# Tuning a nanobody against a DUF86 protein

The target is a DUF86 domain-containing protein from Bacteroidales, possibly a single domain of it. Its site is mostly helical and mixes hydrophobic side chains with aspartates.

Target sequence: MRERNRDKGRLEDIVFYSNNVKTILDGVSYEDFVNDIRIYYSVMKNIEIIGEAANMLSKDFIETHTELPWKQIIGMRHVLVHGYAQVSNVDLWDTARNDIDPLCQRVLAYLNEIDWQKWIDN

Starting nanobody: EVQLVESGGGLVQPGRSLTLSCAASGFTIKMARMGWYRQAPGKQRELVAAISYLMKSYADSVKGRFTISRDNAKNSIYLQMNSLRPEDTALYYCARINADSDSVFTVWGQGTQVTVSS

In silico complex, binder last:
Amino acid sequence: MRERNRDKGRLEDIVFYSNNVKTILDGVSYEDFVNDIRIYYSVMKNIEIIGEAANMLSKDFIETHTELPWKQIIGMRHVLVHGYAQVSNVDLWDTARNDIDPLCQRVLAYLNEIDWQKWIDN
Amino acid sequence: EVQLVESGGGLVQPGRSLTLSCAASGFTIKMARMGWYRQAPGKQRELVAAISYLMKSYADSVKGRFTISRDNAKNSIYLQMNSLRPEDTALYYCARINADSDSVFTVWGQGTQVTVSS
Repeated sequence: MRERNRDKGRLEDIVFYSNNVKTILDGVSYEDFVNDIRIYYSVMKNIEIIGEAANMLSKDFIETHTELPWKQIIGMRHVLVHGYAQVSNVDLWDTARNDIDPLCQRVLAYLNEIDWQKWIDN
Repeated sequence: EVQLVESGGGLVQPGRSLTLSCAASGFTIKMARMGWYRQAPGKQRELVAAISYLMKSYADSVKGRFTISRDNAKNSIYLQMNSLRPEDTALYYCARINADSDSVFTVWGQGTQVTVSS
């Protein structure tokens, strides 16, 4: 696929915006999260961007790296952004607090373990 | 309004399998953090398996034997229990989990009994 050469950059974006979520939520309680629109919407925006970056990964990458649930990760850009009535504040909070860091750690492992020149050449 | 109804418990011999079901109503399960807990007589309730939007986790005592899953169309979660042991005997509860000490929506079912003959 001609898009293989952009996969590394998309993974780097996922890490960057995952770290933003972790930074925004450091020392933040659930009550802070739901009562401060700056925190709430900053978290939502970063999660949306993570989903968009995953959506732009090559088909080959998605199909050969199945340790992560890419369909659900990509879907975050739709469920969280467009359907706030469909997603409770607690579900957004749980995703941000409990799922983003494990996602980030797996993506970091991909960045460190993949031979990127070989990936691009195939 | 919010309800969780467990089913599928029973009496089984060691080494056999059971599937527990939990049907949720009053909220959409798709992105909720849900779990299976168990409580044996005289013991504290313990988390057995959890499922979130992106992740699954298991207690060490059940890893490789139990599998949690979600069916969004049926608004339900399941616990597939293989290679059952006498120490798995307990009352099993479905719950919507709050990861922090926030109790805004912690909801429990009534439980379903699993008995593995000694």

All structures and binding effects described here are computed, and none has been measured. Residues are numbered sequentially along each chain, without an antibody numbering scheme. Each trial modifies the working design, the best version so far.

## 1. Arg33Gln

Imagine the starting binder with only Arg33Gln changed. How would its affinity compare? It is predicted to be far lower.

Arg33, in CDR1, only grazes target Asp94 and Asn98, yet the glutamine variant has no reliable bound structure. Those light contacts hardly explain the loss, though positive charge may matter beside this acidic surface.

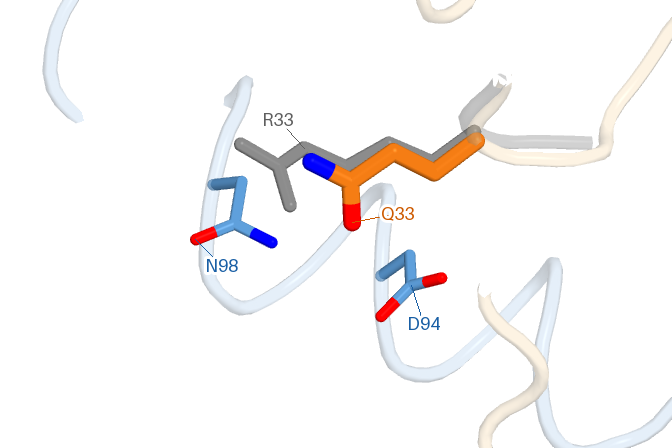
Arg33Gln overlaid on the earlier pose, with the old side chain gray, the new one orange, and target Asp94 and Asn98 blue. Dashes in these pictures mark polar contacts in a single prediction; the description keeps to bonds found in a majority of the models.

## 2. Ser52Tyr

Is the Ser52Tyr variant predicted to bind worse than the working design? Yes, far worse.

Ser52, in CDR2, hydrogen-bonds to target Asp99. With tyrosine, the binder cannot be placed confidently, probably because the ring overfills a space suited to a small hydroxyl.

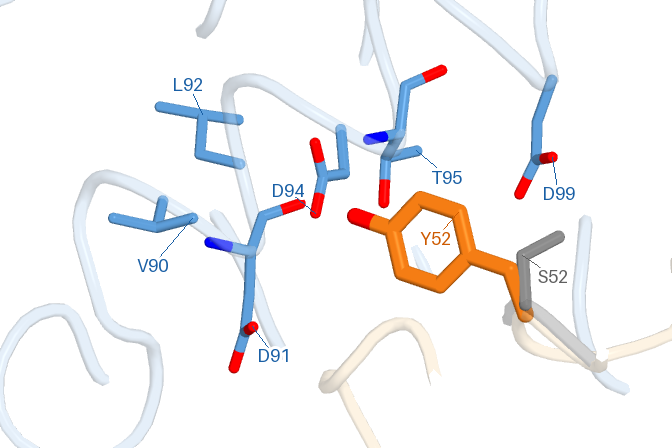
Ser52Tyr overlaid on the earlier pose, near target Thr95 and Asp99.

## 3. Leu54His/Asp102Val

If we introduce Leu54His/Asp102Val, should the binder improve? No, expect a steep decline.

Leu54, in CDR2, nestles against target Pro69, Gln72, Ile73 and Asp99, and its backbone hydrogen-bonds to that aspartate. Asp102, in CDR3, has no lasting contact. The variant finds no convincing pose. Polar histidine in a partly hydrophobic hollow is the likelier cause, but neither change is tested alone.

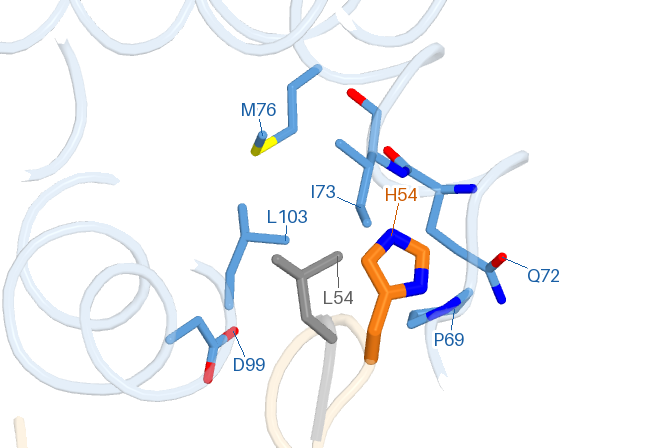
Leu54His overlaid on the earlier pose, among target Pro69, Gln72, Ile73 and Asp99.

## 4. Met55Phe/Ala99Tyr

Suppose the binder differs only by Met55Phe/Ala99Tyr. How would its affinity compare? It is predicted to be higher, so both changes enter the working design.

In CDR2, Phe55 keeps methionine's contacts with target Asp99, Pro102 and Leu103 and adds Leu68. In CDR3, Ala99 only brushes target Asp94 and Asn98, whereas tyrosine rests against Arg97. Binder Phe105 loses contact with target Val90. Either new ring could help by covering more surface.

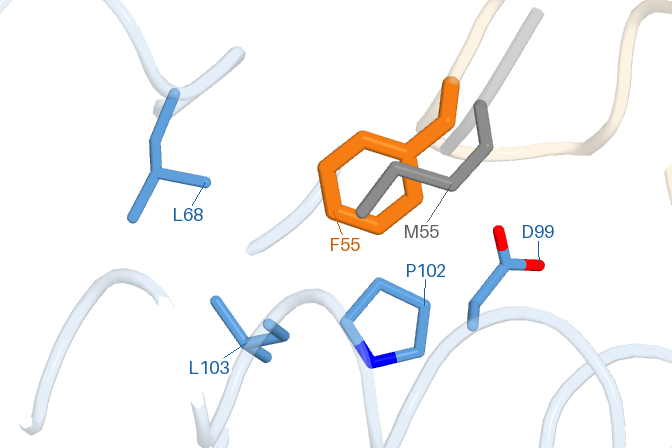
Met55Phe beside target Leu68, Asp99, Pro102 and Leu103.

## 5. Tyr53Trp

Does Tyr53Trp bind worse than the working design? No, it is predicted to be equivalent, and tyrosine stays.

Tyr53, in CDR2, lies against target Gln72 and Met76 and hydrogen-bonds to the Gln72 backbone. Tryptophan gives up Gln72 and contacts target Met76, Val79 and Thr95. The new packing plausibly offsets the lost bond.

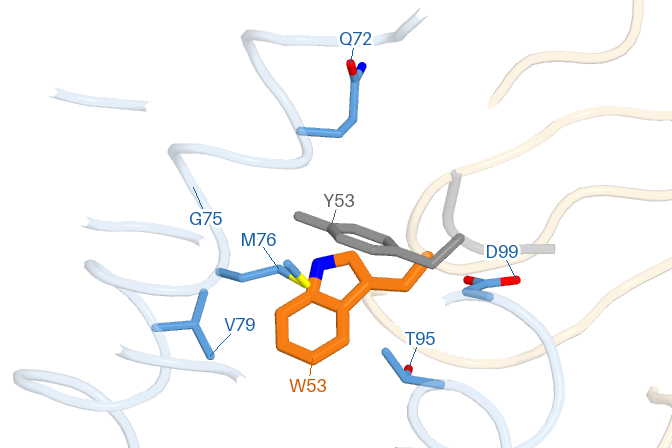
Tyr53Trp beside target Gln72, Met76, Val79 and Thr95.

## 6. Phe55Arg

Should we expect Phe55Arg to improve binding? No, a decline is predicted.

Arginine forms a salt bridge with target Asp99, hydrogen-bonds to the Asn98 backbone and still touches Pro102, but leaves Leu68 and Leu103. The pose shifts: binder Arg33 gains salt bridges, while Leu54 loses its backbone bond and Arg96 its bridge to target Asp94. The new charge pairs apparently cannot make up for the lost packing and bonds.

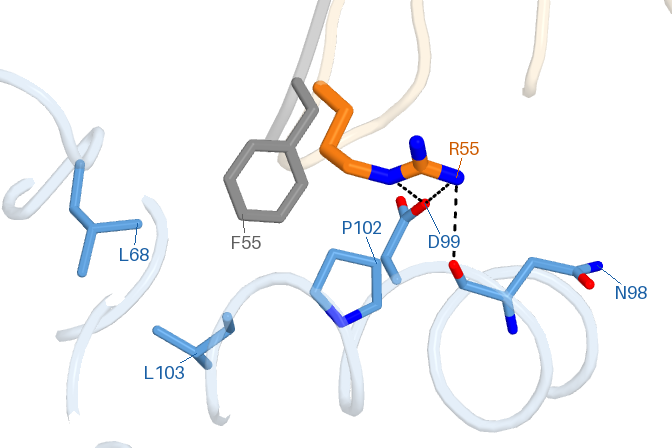
Phe55Arg among target Leu68, Asn98, Asp99, Pro102 and Leu103.

## 7. Tyr53Arg

Picture the working design with Tyr53Arg alone. Where would its affinity stand? It is predicted to be lower.

Arginine hydrogen-bonds to target Thr95 but forfeits tyrosine's contacts with Gln72 and Met76. Binder Met31 also loses target Val79. Since tryptophan is tolerated, this position seems to prefer an aromatic face against the target's methionine.

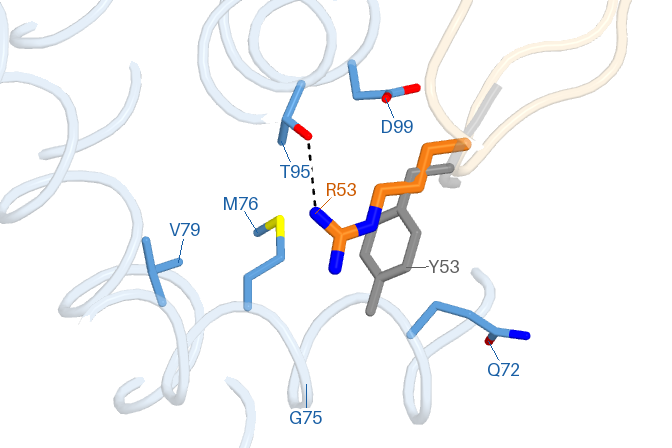
Tyr53Arg near target Gln72, Met76 and Thr95.

## 8. Lys30Ile

Is Lys30Ile worse at binding than the working design? No, it is predicted to be better, and it is carried forward.

Lys30, in CDR1, has no stable partner, whereas isoleucine meets target Val79. As the pose shifts, binder Met31 reaches target Val87, and binder Arg33 replaces Arg96 in pairing with target Asp94. The gain could come from added packing or from removing a charge beside a hydrophobic patch.

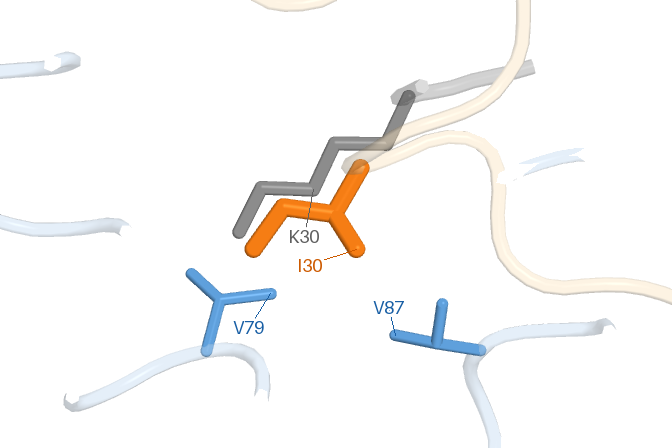
Lys30Ile beside target Val79 and Val87.

## 9. Thr28Ser

If we introduce Thr28Ser, should the binder improve? No, expect no meaningful change, so threonine stays.

Thr28, in CDR1, skims target Gln86 and Asp91, and serine skims only the latter. The missing methyl group seems to matter little at this edge of the interface.

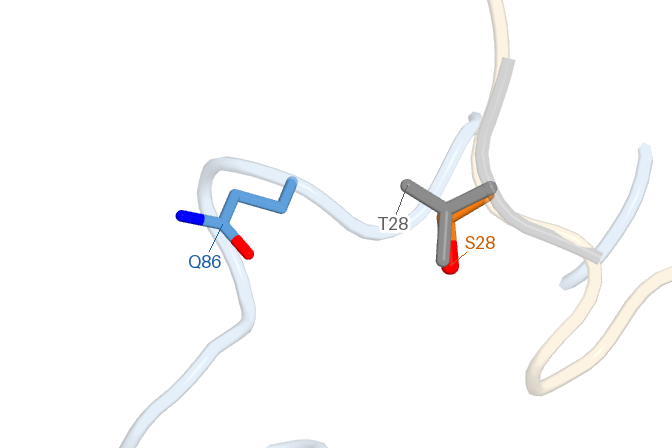
Thr28Ser near target Gln86.

## 10. Tyr99Phe

Imagine Tyr99Phe as the only difference. How would affinity compare? It is predicted to be roughly unchanged, and tyrosine remains.

In the current pose, binder Tyr99 only grazes target Asp94 and Asn98. Phenylalanine makes no persistent contact, suggesting that the hydroxyl contributes little.

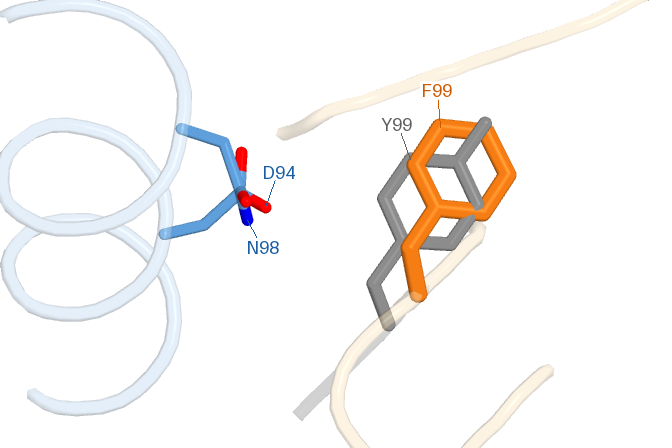
Tyr99Phe near target Asp94 and Asn98.

## 11. Thr28Ser/Ile30Ser

Is Thr28Ser/Ile30Ser a weaker binder than the working design? No, it is predicted to be equivalent, and neither change is kept.

Ser28 retains threonine's faint contacts, while Ser30 loses target Val79. Binder Met31 and Tyr53 also shed some packing. This tolerance suggests that Lys30Ile owes more to removing lysine than to isoleucine's own contact.

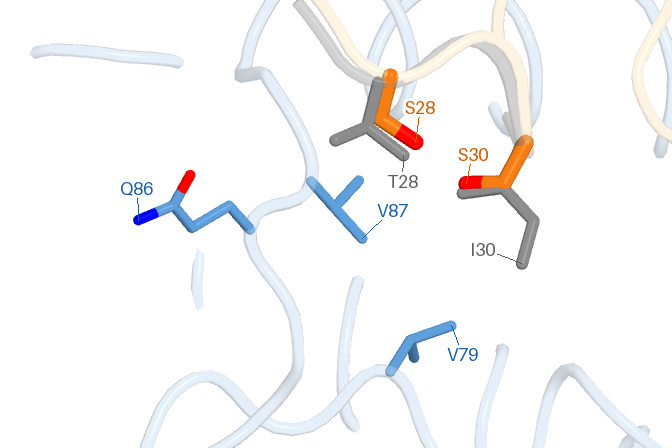
Thr28Ser/Ile30Ser near target Val79, Gln86 and Val87.

## 12. Asn98Thr/Thr106Asn

Would introducing Asn98Thr/Thr106Asn improve the binder? No, little difference is expected, and the pair is dropped.

In CDR3, Thr98 settles against target Val90, which asparagine only brushes, while position 106 has no steady contact either way. Binder Tyr99 gains contacts with target Trp93, Asp94 and Arg97, but binder Arg33 loses its salt bridges to Asp94 and Asp99. These effects may cancel.

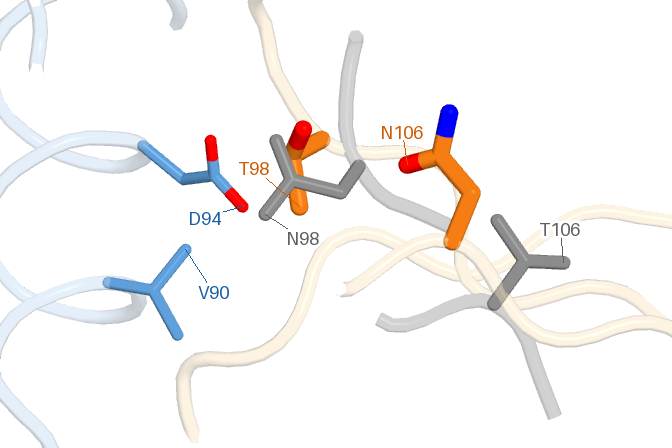
Asn98Thr/Thr106Asn with target Val90 and Asp94.

## 13. Asn98Ala

How would a version carrying only Asn98Ala compare? Its predicted affinity is similar, so asparagine stays.

Alanine also sits against target Val90, and binder Asp100 and Ser101 pick up contacts with target Tyr30. The additions bring no clear benefit, which the contacts alone do not explain.

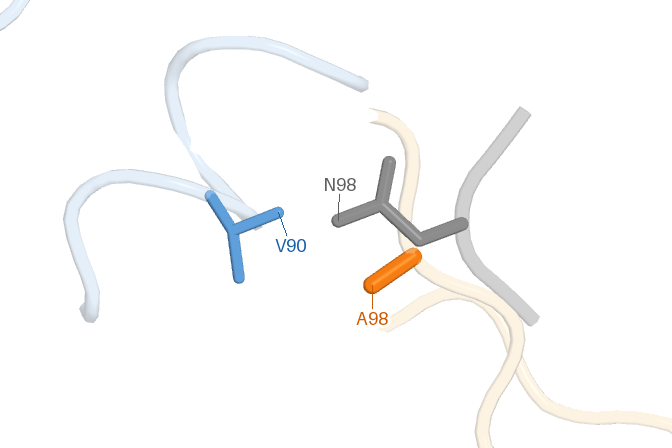
Asn98Ala beside target Val90.

## 14. Met31Phe/Ser52Val

Is Met31Phe/Ser52Val predicted to bind worse than the working design? Yes, much worse.

Met31, in CDR1, lies across target Val79, Leu80 and Val87, while binder Ser52 bonds to target Asp99. No dependable pose emerges for the variant. Valine cannot make serine's side-chain hydrogen bond, and rigid phenylalanine may fit less well than flexible methionine. Either could be responsible.

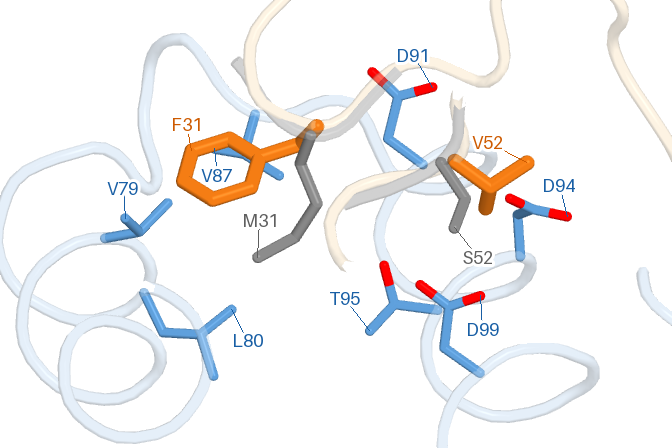
Met31Phe/Ser52Val overlaid on the earlier pose, near target Val79, Leu80, Val87 and Asp99.

## 15. Asp100Leu

If we introduce Asp100Leu, should the binder improve? Yes, improvement is expected, and leucine joins the working design.

Asp100, in CDR3, touches and hydrogen-bonds to target Trp93. Leucine instead leans on target Tyr30. The backbone of binder Tyr99 now bonds to Trp93, and binder Ser101 contacts target Ser29 and bonds to the Tyr30 backbone. A nonpolar side chain against the ring probably helps seat the loop, outweighing some packing lost by binder Met31 and Tyr53.

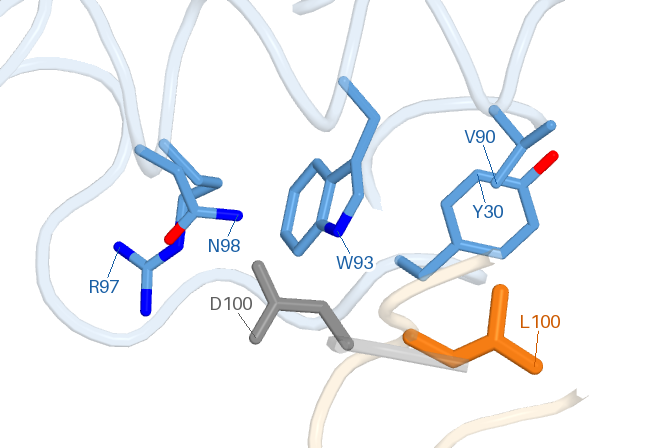
Asp100Leu near target Tyr30, Trp93 and Arg97.

## 16. Ile30Tyr/Ala32His

Imagine adding Ile30Tyr/Ala32His. How would affinity compare? It is predicted to be far lower.

In CDR1, Ile30 contacts target Val79 and Ala32 lightly touches target Asp91. With both enlarged, the binder has no trustworthy pose. Crowding is plausible, but cannot be assigned to either change.

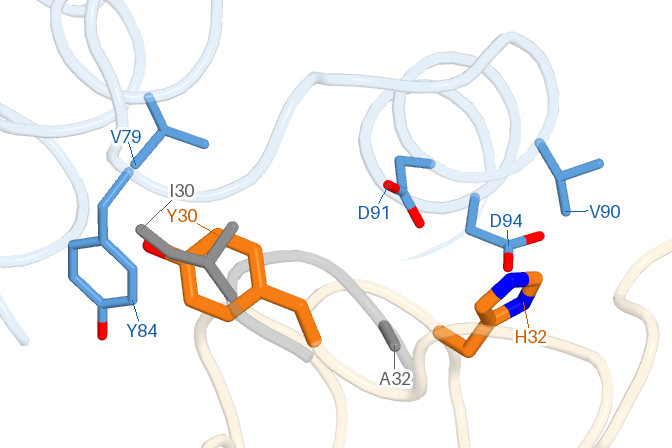
Ile30Tyr/Ala32His overlaid on the earlier pose, near target Val79, Tyr84 and Asp91.

## What this target wants

The best design carries Lys30Ile/Met55Phe/Ala99Tyr/Asp100Leu. It is predicted to bind far better than the start, with a confidently modelled interface.

Final sequence: EVQLVESGGGLVQPGRSLTLSCAASGFTIIMARMGWYRQAPGKQRELVAAISYLFKSYADSVKGRFTISRDNAKNSIYLQMNSLRPEDTALYYCARINYLSDSVFTVWGQGTQVTVSS

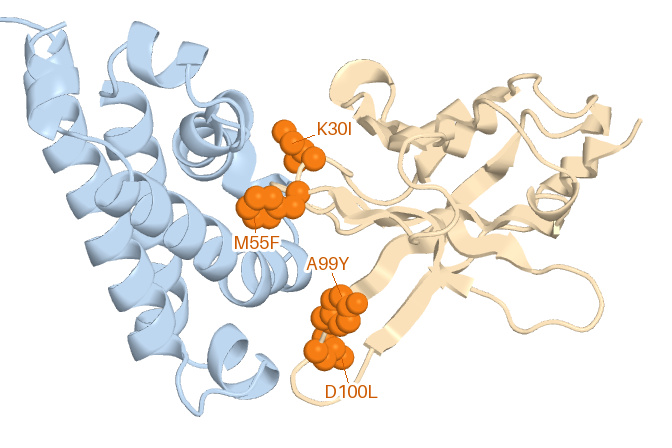
The final complex, with the target pale blue, the binder pale orange and the changed side chains as orange spheres.

The predictions favor a CDR2 with small, hydrogen-bonding Ser52 at target Asp99, an aromatic residue at 53, and hydrophobic Leu54 and Phe55. Binder Arg33 pairs with target Asp94 and Asp99, and binder Arg96 with Asp91. Binder Met31 covers target Val79 and Val87, while leucine at 100 extends the interface to target Tyr30. Binder positions 28, 98 and 99 tolerate modest changes, and position 30 accepts isoleucine or serine.

The predictions argue against lysine at binder position 30, glutamine at 33, arginine at 53 or 55, and a bulky ring at 52. Histidine at 54, valine at 52 and rings at 30 to 32 are also suspect, although that evidence comes only from paired changes.